Mutating a nanobody against isoprenyl transferase

Target, isoprenyl transferase: MAAEENSPSAGAQGRSAEAPPPLHVAVVMDGNGRWAKRRGLPRSLGHRAGVEALKRTVSAAPDLNIRWLTVFGFSTENWSRPAAEVAELMALPKRYFESDIARLEREGVRVRVIGRREGLSPELVKLVEDAQARTAHNDRFFLNIAFNYGGQADIADAARRFAEDVAAGRARPEELTEQLFASHLATADSPAPDVIIRPSGEQRLSNFLLWEAAYAELVFQDVLWPDYGAEHLKAALQVFAGRDRRYGAVVADDVLAAG

Starting nanobody, numbered sequentially along the chain: QWQLVESGGGLVQAGGSLRLSCTASGFTLSNGYNGWYRQTAGNEREWVAFISSNGVIDYADSVKGRFTISRDNAKNTVYLQMNSLKPEDTAVYYCATILYPLGKRAYYWGQGTPVTVSS

Backbone model:
Amino acid sequence: MAAEENSPSAGAQGRSAEAPPPLHVAVVMDGNGRWAKRRGLPRSLGHRAGVEALKRTVSAAPDLNIRWLTVFGFSTENWSRPAAEVAELMALPKRYFESDIARLEREGVRVRVIGRREGLSPELVKLVEDAQARTAHNDRFFLNIAFNYGGQADIADAARRFAEDVAAGRARPEELTEQLFASHLATADSPAPDVIIRPSGEQRLSNFLLWEAAYAELVFQDVLWPDYGAEHLKAALQVFAGRDRRYGAVVADDVLAAG
Amino acid sequence: QWQLVESGGGLVQAGGSLRLSCTASGFTLSNGYNGWYRQTAGNEREWVAFISSNGVIDYADSVKGRFTISRDNAKNTVYLQMNSLKPEDTAVYYCATILYPLGKRAYYWGQGTPVTVSS
């Protein structure tokens, strides 16, 4: 990897400064508790600050050539946390949508909440479905919020949907391709992410977008989520651009030797 | 052994239509992200349209409603149908594809096809 830039065949066509295609960026919103603890604040205030960071990040994203933003808010594994913390986390979508949904609607943002509805209160389910319905016709920017989401569960659900199609005579097993499988995932309406960002110092996916991550650049940052903003998002994209700047196909000798 | 070959450019009057084609050999287009870009003299190359491997389509605001991207997997070809053309659409149009040979992201560009829209 490091020697590729010094290769006689290495170079950049469609350089990183040229107009790249619009991006799908995915972010794990991690570090709220640690942020609050460092400041001697209740965990709930860390989660509230995290909602403000989400607002800033959504507002900054379009100016950075981001068309799709997926954020990880609550995992299927988070149910094992203390009940008080789970209750705090369950209240965050209401806080975000009450403060911002009208602005998101006006600004052309389409909101999707991906993840299972099982275990969510009827009030929360209605809130989520209303936010999606209000913004369903928007097409300027796409916000996916992963809530009660697990990548393994999503893959299993996609497999079940294909199996049901086969059982109903709508498909045959040999018709399955990677593209057809992906059409059953919760993220099917978005392209695959170009970059997955995890702030707060952890270097793992934690069940986020497992299928979709296959070719995503992974960028890890130390900043805790409540401190996240436009400058951190820009920095992550610069790391991504620096890693993705070679032109054309890999030199044929190198590719064939690797095979 | 890979190629992207563009065709369909030319001279057309304002209000007219052109259909650009980009045919791939040596790899399968639908495994990647396919896009159209354009470049006017003295300016940077600008994104116009894309279609992702899973079929998600998007357009630059300047062409939305007038241009349509599509892909024919059987012919390994991506198209750009350009309707209601304006003199401002005059540019060299490039097909581009992002693929992942050996798991690494790689950009592939065609040589470009010129489009001139006369007033």
């Amino acid at each position: 990897m490091a020697a590729e830039e010094n290769s006689p065949s290495a170079g950049a066509q469609g350089r990183s400064a040229e107009a790249p295609p619009p991006l799908h960026v995915a972010v794990v919103m991690d570090g709220n508790g640690r942020w609050a603890k460092r400041r001697g604040l209740p965990r709930s205030l860390g989660h509230r600050a995290g909602v403000e960071a989400l607002k800033r990040t959504v507002s900054a994203a379009p100016d950075l050539n981001i068309r799709w933003l997926t954020v990880f808010g609550f995992s299927t594994e988070n149910w094992s946390r203390p009940a008080a913390e789970v209750a705090e986390l369950m209240a965050l979508p209401k806080r975000y949508f009450e403060s911002d949904i009208a602005r998101l609607e006006r600004e052309g943002v389409r909101v999707r909440v991906i993840g299972r509805r099982e275990g969510l209160s009827p009030e929360l389910v209605k809130l989520v479905e209303d936010a999606q319905a209000r913004t369903a016709h928007n097409d300027r920017f796409f916000l996916n919020i992963a809530f009660n989401y697990g990548g393994q569960a999503d893959i299993a659900d996609a497999a079940r949907r294909f199996a049901e199609d086969v059982a109903a005579g709508r498909a045959r097993p040999e018709e399955l391709t990677e593209q057809l499988f992906a059409s059953h995932l919760a993220t099917a309406d978005s392209p695959a992410p170009d970059v997955i960002i995890r702030p707060s110092g952890e270097q793992r996916l934690s069940n986020f977008l497992l299928w979709e991550a296959a070719y995503a650049e992974l960028v890890f940052q130390d900043v805790l989520w409540p401190d996240y903003g436009a400058e951190h998002l820009k920095a992550a994209l610069q790391v991504f651009a620096g890693r993705d700047r070679r032109y054309g196909a890999v030199v044929a000798d190198d590719v064939l030797a690797a095979g | 052994q890979w190629q992207l070959v563009e065709s369909g450019g030319g001279l057309v009057q304002a209000g007219g239509s052109l259909r650009l084609s980009c045919t791939a050999s040596g790899f399968t287009l639908s495994n990647g992200y396919n896009g159209w870009y354009r470049q006017t003299a003295g300016n940077e190359r600008e994104w116009v349209a894309f279609i992702s491997s899973n079929g998600v389509i998007d357009y630059a605001d300047s062409v939305k409603g007038r241009f349509t991207i599509s892909r024919d997997n059987a012919k390994n070809t991506v198209y750009l149908q350009m309707n209601s053309l304006k003199p401002e659409d005059t540019a060299v149009y490039y097909c581009a594809t992002i693929l992942y040979p050996l798991g690494k992201r790689a950009y592939y560009w065609g040589q470009g096809t010129p489009v001139t829209v006369s007033s």

All structures and binding outcomes described here were computed, and none was measured.

1. The first candidate, S53N/Y100D/R105Y, was predicted to be strongly deleterious. In the starting nanobody, CDR3 Arg105 formed salt bridges with target Asp194 and Asp244 and lay against target Phe240. CDR3 Tyr100 rested on target Tyr215, and CDR2 Ser53 grazed target Gln179. The mutant could not be placed reliably. Removing a positive charge and adding a negative one near an acidic patch may have been responsible.

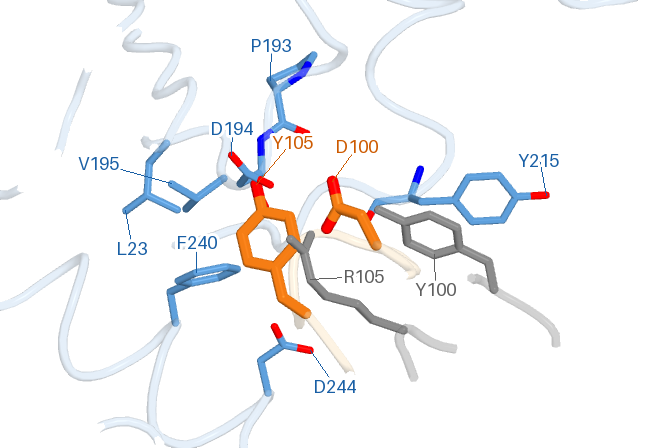
R105Y and Y100D overlaid on the earlier pose near target Asp194, Tyr215 and Asp244, with old side chains gray, new ones orange and target residues blue. In every panel, a dashed line is a polar contact in that particular model; the text follows the consensus of the predictions, so the two can differ.

2. Y100H/Y107M was predicted to be neutral, so the starting sequence remained the working design. In CDR3, His100 kept the packing against target Tyr215, but Met107 lost the tyrosine's hydrogen bond and packing with target Asp244. The binder shifted, and its Arg105 lost the salt bridge to target Asp194. The contacts do not explain why these losses cost so little.

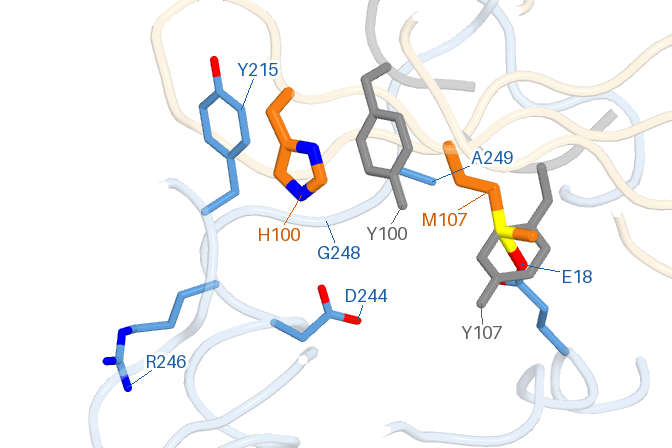
Y107M and Y100H with target Tyr215, Asp244 and Arg246.

3. For Y59Q/G103F/R105H, the predicted effect was strongly negative, and no dependable binding mode emerged. CDR2 Tyr59 and CDR3 Gly103 had only brushed target Arg67 and Tyr215, respectively. Histidine is shorter than arginine and mostly uncharged, so it probably could not sustain the salt bridges of binder Arg105. Replacing a flexible glycine with a bulky ring may also have strained the loop.

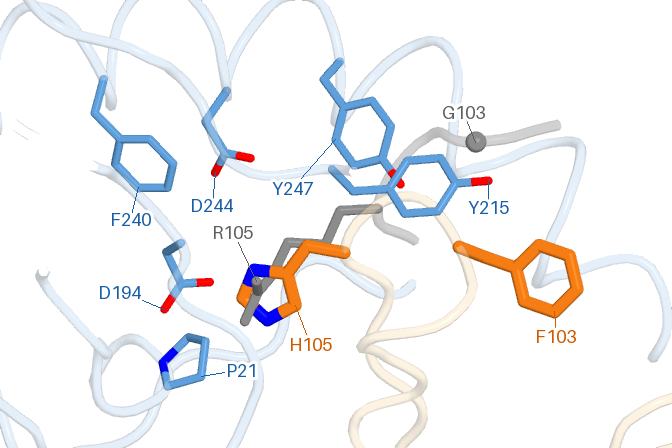
R105H and G103F with target Asp194, Tyr215, Phe240 and Asp244.

4. V56S/D58V/Y108F was predicted to be highly deleterious. CDR2 Val56 had nestled against target Trp68, Asp189, Ser190 and Pro191, while binder Asp58 paired with target Arg67 and CDR3 Tyr108 touched target Ala249. The candidate's placement was uncertain. It gave up a nonpolar side chain and a complementary charge in CDR2, either of which could have mattered.

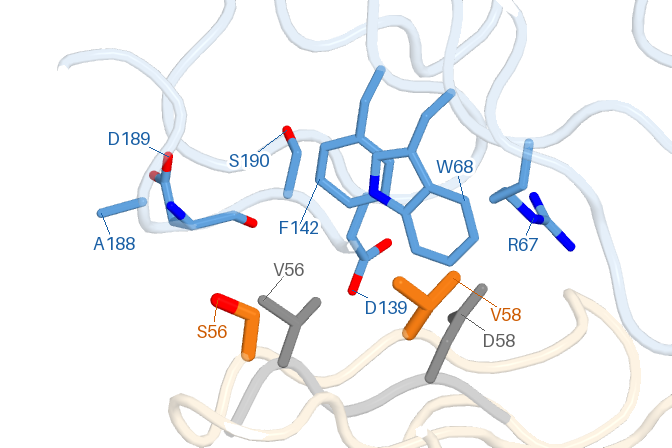
V56S and D58V with target Arg67, Trp68, Asp189 and Ser190.

5. The CDR3 mutations Y100F/P101S/A106P had a large negative predicted effect. Binder Tyr100 had leaned on target Tyr215, binder Pro101 had no stable contact, and binder Ala106 scarcely reached target Gly248. No convincing complex was obtained. Proline restricts the backbone, so removing one and adding another may have reshaped the loop.

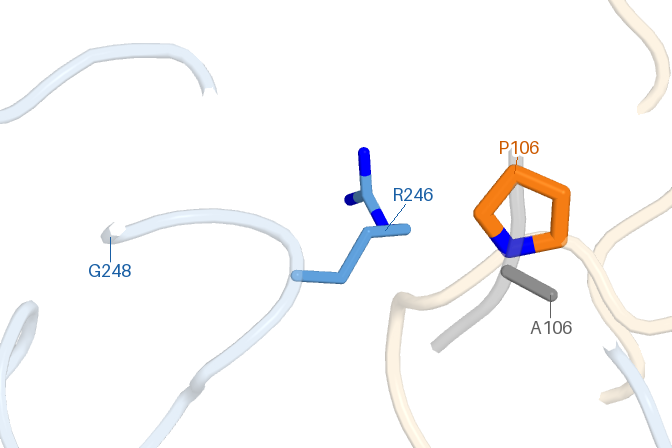
A106P with target Arg246 and Gly248.

6. V56L/D58E, in CDR2, was predicted to be strongly deleterious, leaving the binder without a well-defined position. Both mutations preserved chemical character while adding a carbon. Binder Val56 already reached target Trp68 and Pro191, and binder Asp58 already formed a salt bridge with target Arg67, so the longer side chains may have fitted poorly.

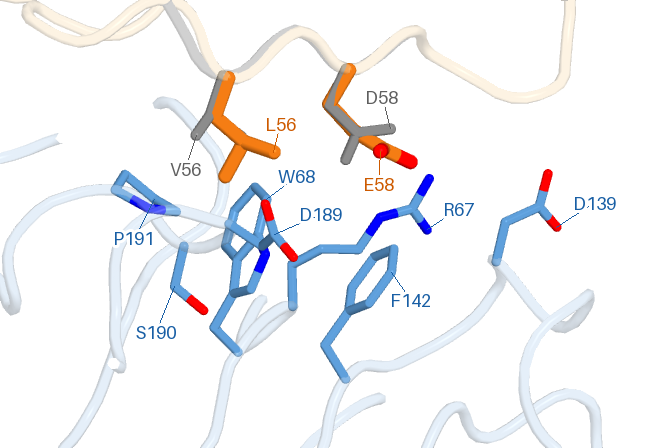
V56L and D58E overlaid on the earlier pose near target Arg67, Trp68 and Pro191.

7. Y100H/A106V was predicted to be beneficial and became the working design. CDR3 His100 packed against target Tyr215 as the tyrosine had. Binder Val106 made no lasting contact, whereas alanine had skimmed target Gly248. The binder shifted, but no new contact explains the gain. Y100H had also appeared in a neutral candidate, and neither mutation can be credited alone.

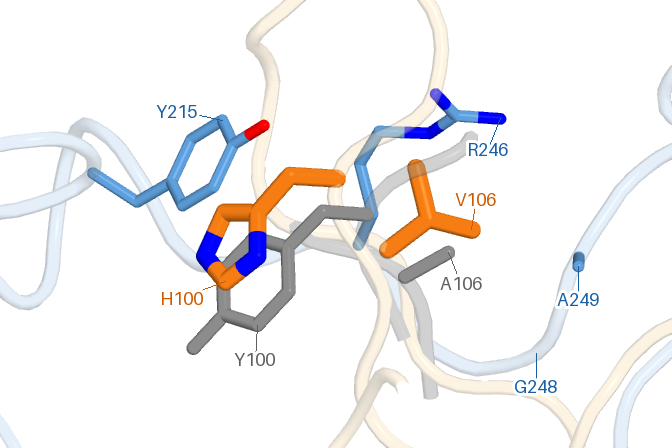
A106V and Y100H with target Tyr215, Arg246 and Gly248.

8. With H100G, the predicted effect was strongly negative. Glycine removed the CDR3 ring that had rested on target Tyr215, and the complex could no longer be modelled with confidence. Lost packing and a more flexible loop are both plausible causes.

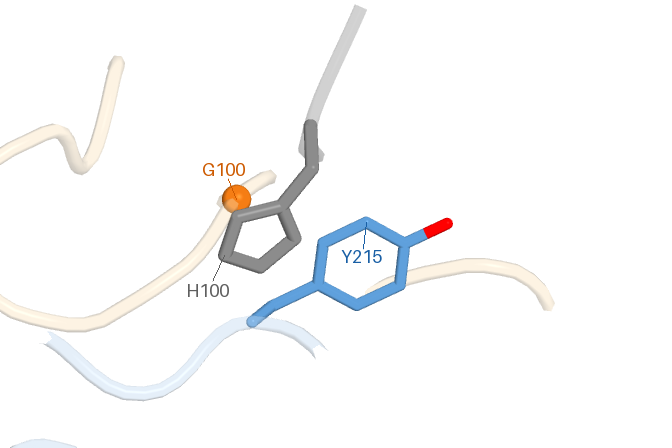
H100G overlaid on the earlier pose beside target Tyr215.

9. H100F was predicted to be highly deleterious. Binder His100 had contacted target Tyr215, but the phenylalanine version found no reliable orientation. An aromatic ring alone was apparently insufficient, and histidine's smaller size or polarity may have suited this particular version of the nanobody.

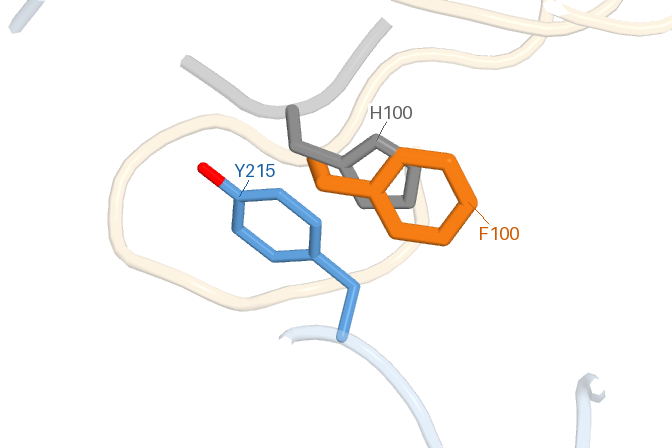
H100F beside target Tyr215.

10. Y108T carried a large negative predicted effect. CDR3 Tyr108 had no persistent target contact in the working design, yet replacing it left the binding mode unresolved. Interface contacts do not account for this, although the ring may have supported the loop from within the nanobody.

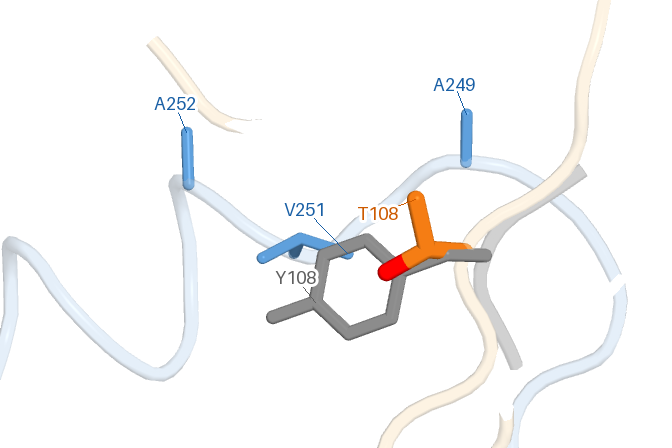
Y108T with target Ala249, Val251 and Ala252.

11. Y33R, in CDR1, was predicted to be strongly beneficial and joined the working design. Binder Tyr33 had hydrogen-bonded to the backbone of target Ala192, whereas Arg33 formed a salt bridge with target Asp194. The binder's framework Trp47 also gained a backbone-to-backbone hydrogen bond with target Ala19. This mutation was tested alone, so the gain belongs to it. A long, positive side chain probably suited the acidic patch already engaged by binder Arg105.

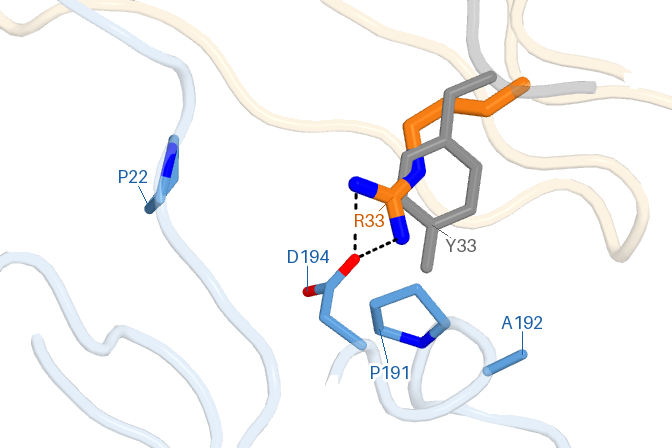
Y33R with target Pro22, Pro191, Ala192 and Asp194.

12. The predicted effect of V56M/H100L/R105H was strongly negative, with no trustworthy placement. The mutations lengthened the CDR2 side chain facing target Asp189, Ser190 and Pro191, removed the CDR3 ring beside target Tyr215, and replaced the arginine paired with target Asp194 and Asp244. Any of these changes could have weakened the modelled interface.

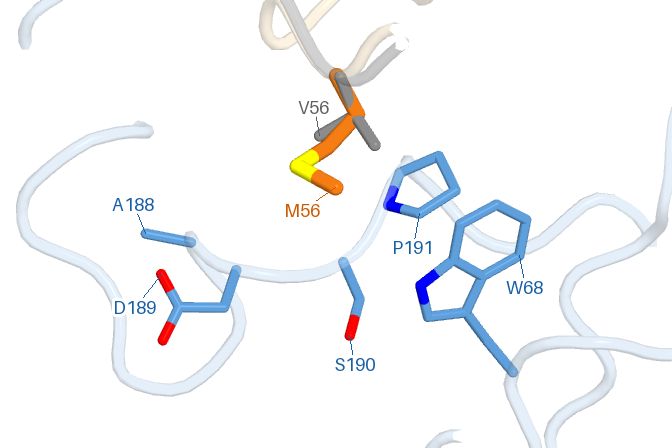
V56M with target Trp68, Asp189, Ser190 and Pro191.

13. I98L/L99G/H100F was predicted to be beneficial, and all three mutations were carried forward. CDR3 positions 98 and 99 had no consistent target contact before or after, while binder Phe100 retained the packing with target Tyr215 in a shifted pose. H100F alone had been deleterious in candidate 9, so its effect appears to depend on context. The neighboring mutations may have let the loop accommodate phenylalanine, though binder Arg33 was also now present.

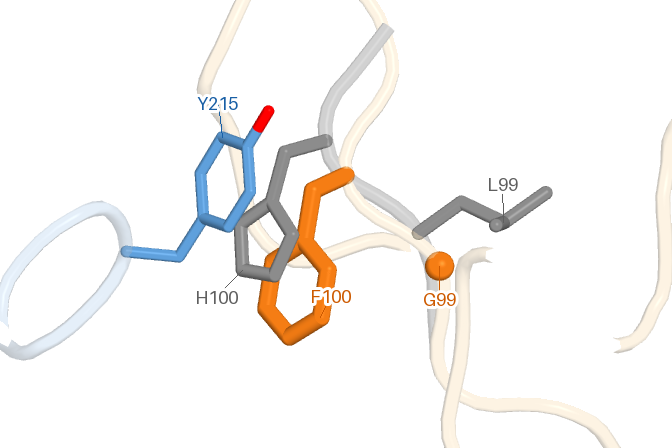
H100F and L99G with target Tyr215.

14. V56L on its own was predicted to be strongly deleterious. CDR2 Leu56 still touched target Asp189, Ser190 and Pro191, but the nanobody moved. Its Ser30 lost a backbone hydrogen bond to target Gln179, and its Phe50 and Ser52 lost packing with target Pro21 and Pro191, respectively. A new contact between binder Trp2 and target Val255 did not compensate. The larger side chain seems to have kept its own contacts by displacing others, which may also help explain candidate 6.

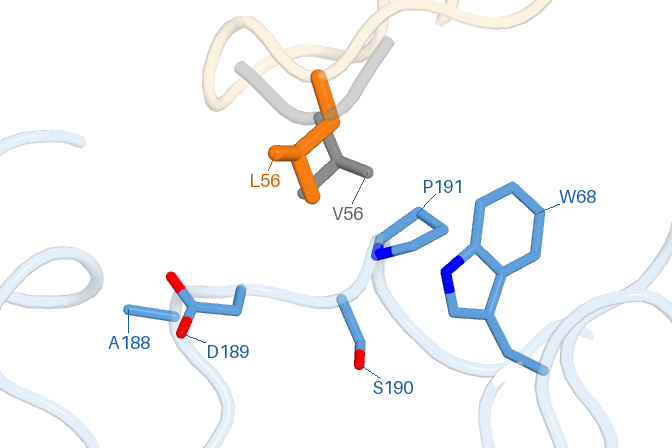
V56L with target Trp68, Asp189, Ser190 and Pro191.

15. S52T was predicted to be neutral and was not kept. CDR2 Thr52 lay against target Pro191 as serine had, while the pose shifted and binder Asp61 lost its salt bridge with target Arg140. The extra methyl group appeared to be tolerated without offering an advantage.

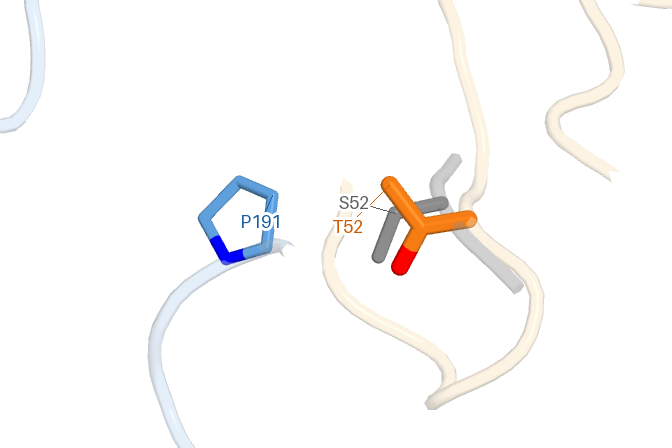
S52T beside target Pro191.

The best design was candidate 13, which carried Y33R/I98L/L99G/Y100F/A106V relative to the starting nanobody and was predicted to be a large improvement on it.

Final sequence: QWQLVESGGGLVQAGGSLRLSCTASGFTLSNGRNGWYRQTAGNEREWVAFISSNGVIDYADSVKGRFTISRDNAKNTVYLQMNSLKPEDTAVYYCATLGFPLGKRVYYWGQGTPVTVSS

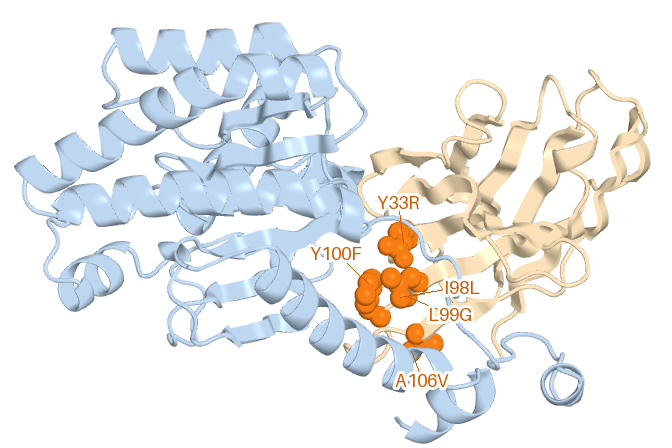
The final complex, with the target pale blue, the binder pale orange and side chains that differ from the start shown as orange spheres.

Against this target, the predictions favor long, positive side chains facing the acidic patch: binder Arg33 paired with target Asp194, and binder Arg105 with target Asp194 and Asp244. Binder Tyr107 added a hydrogen bond to target Asp244, although a neutral candidate did without it. At binder position 100, they favor a ring against target Tyr215, with the best choice depending on the surrounding sequence.

In CDR2, the predictions favor compact side chains. Binder Val56 and a serine or threonine at position 52 fitted against target Pro191, binder Asn54 hydrogen-bonded to the backbone of target Ala188 and Ser190, and binder Asp58 complemented target Arg67. The binder's aromatic Trp47 and Phe50 covered the target's Pro20 to Pro22 stretch, though they and Asn54 were never varied.

The predictions argue against leucine at binder position 56, glycine at 100 and threonine at 108. Replacing binder Arg105 or Asp58, or moving the CDR3 proline, also looks risky, but those changes were tested only alongside other mutations.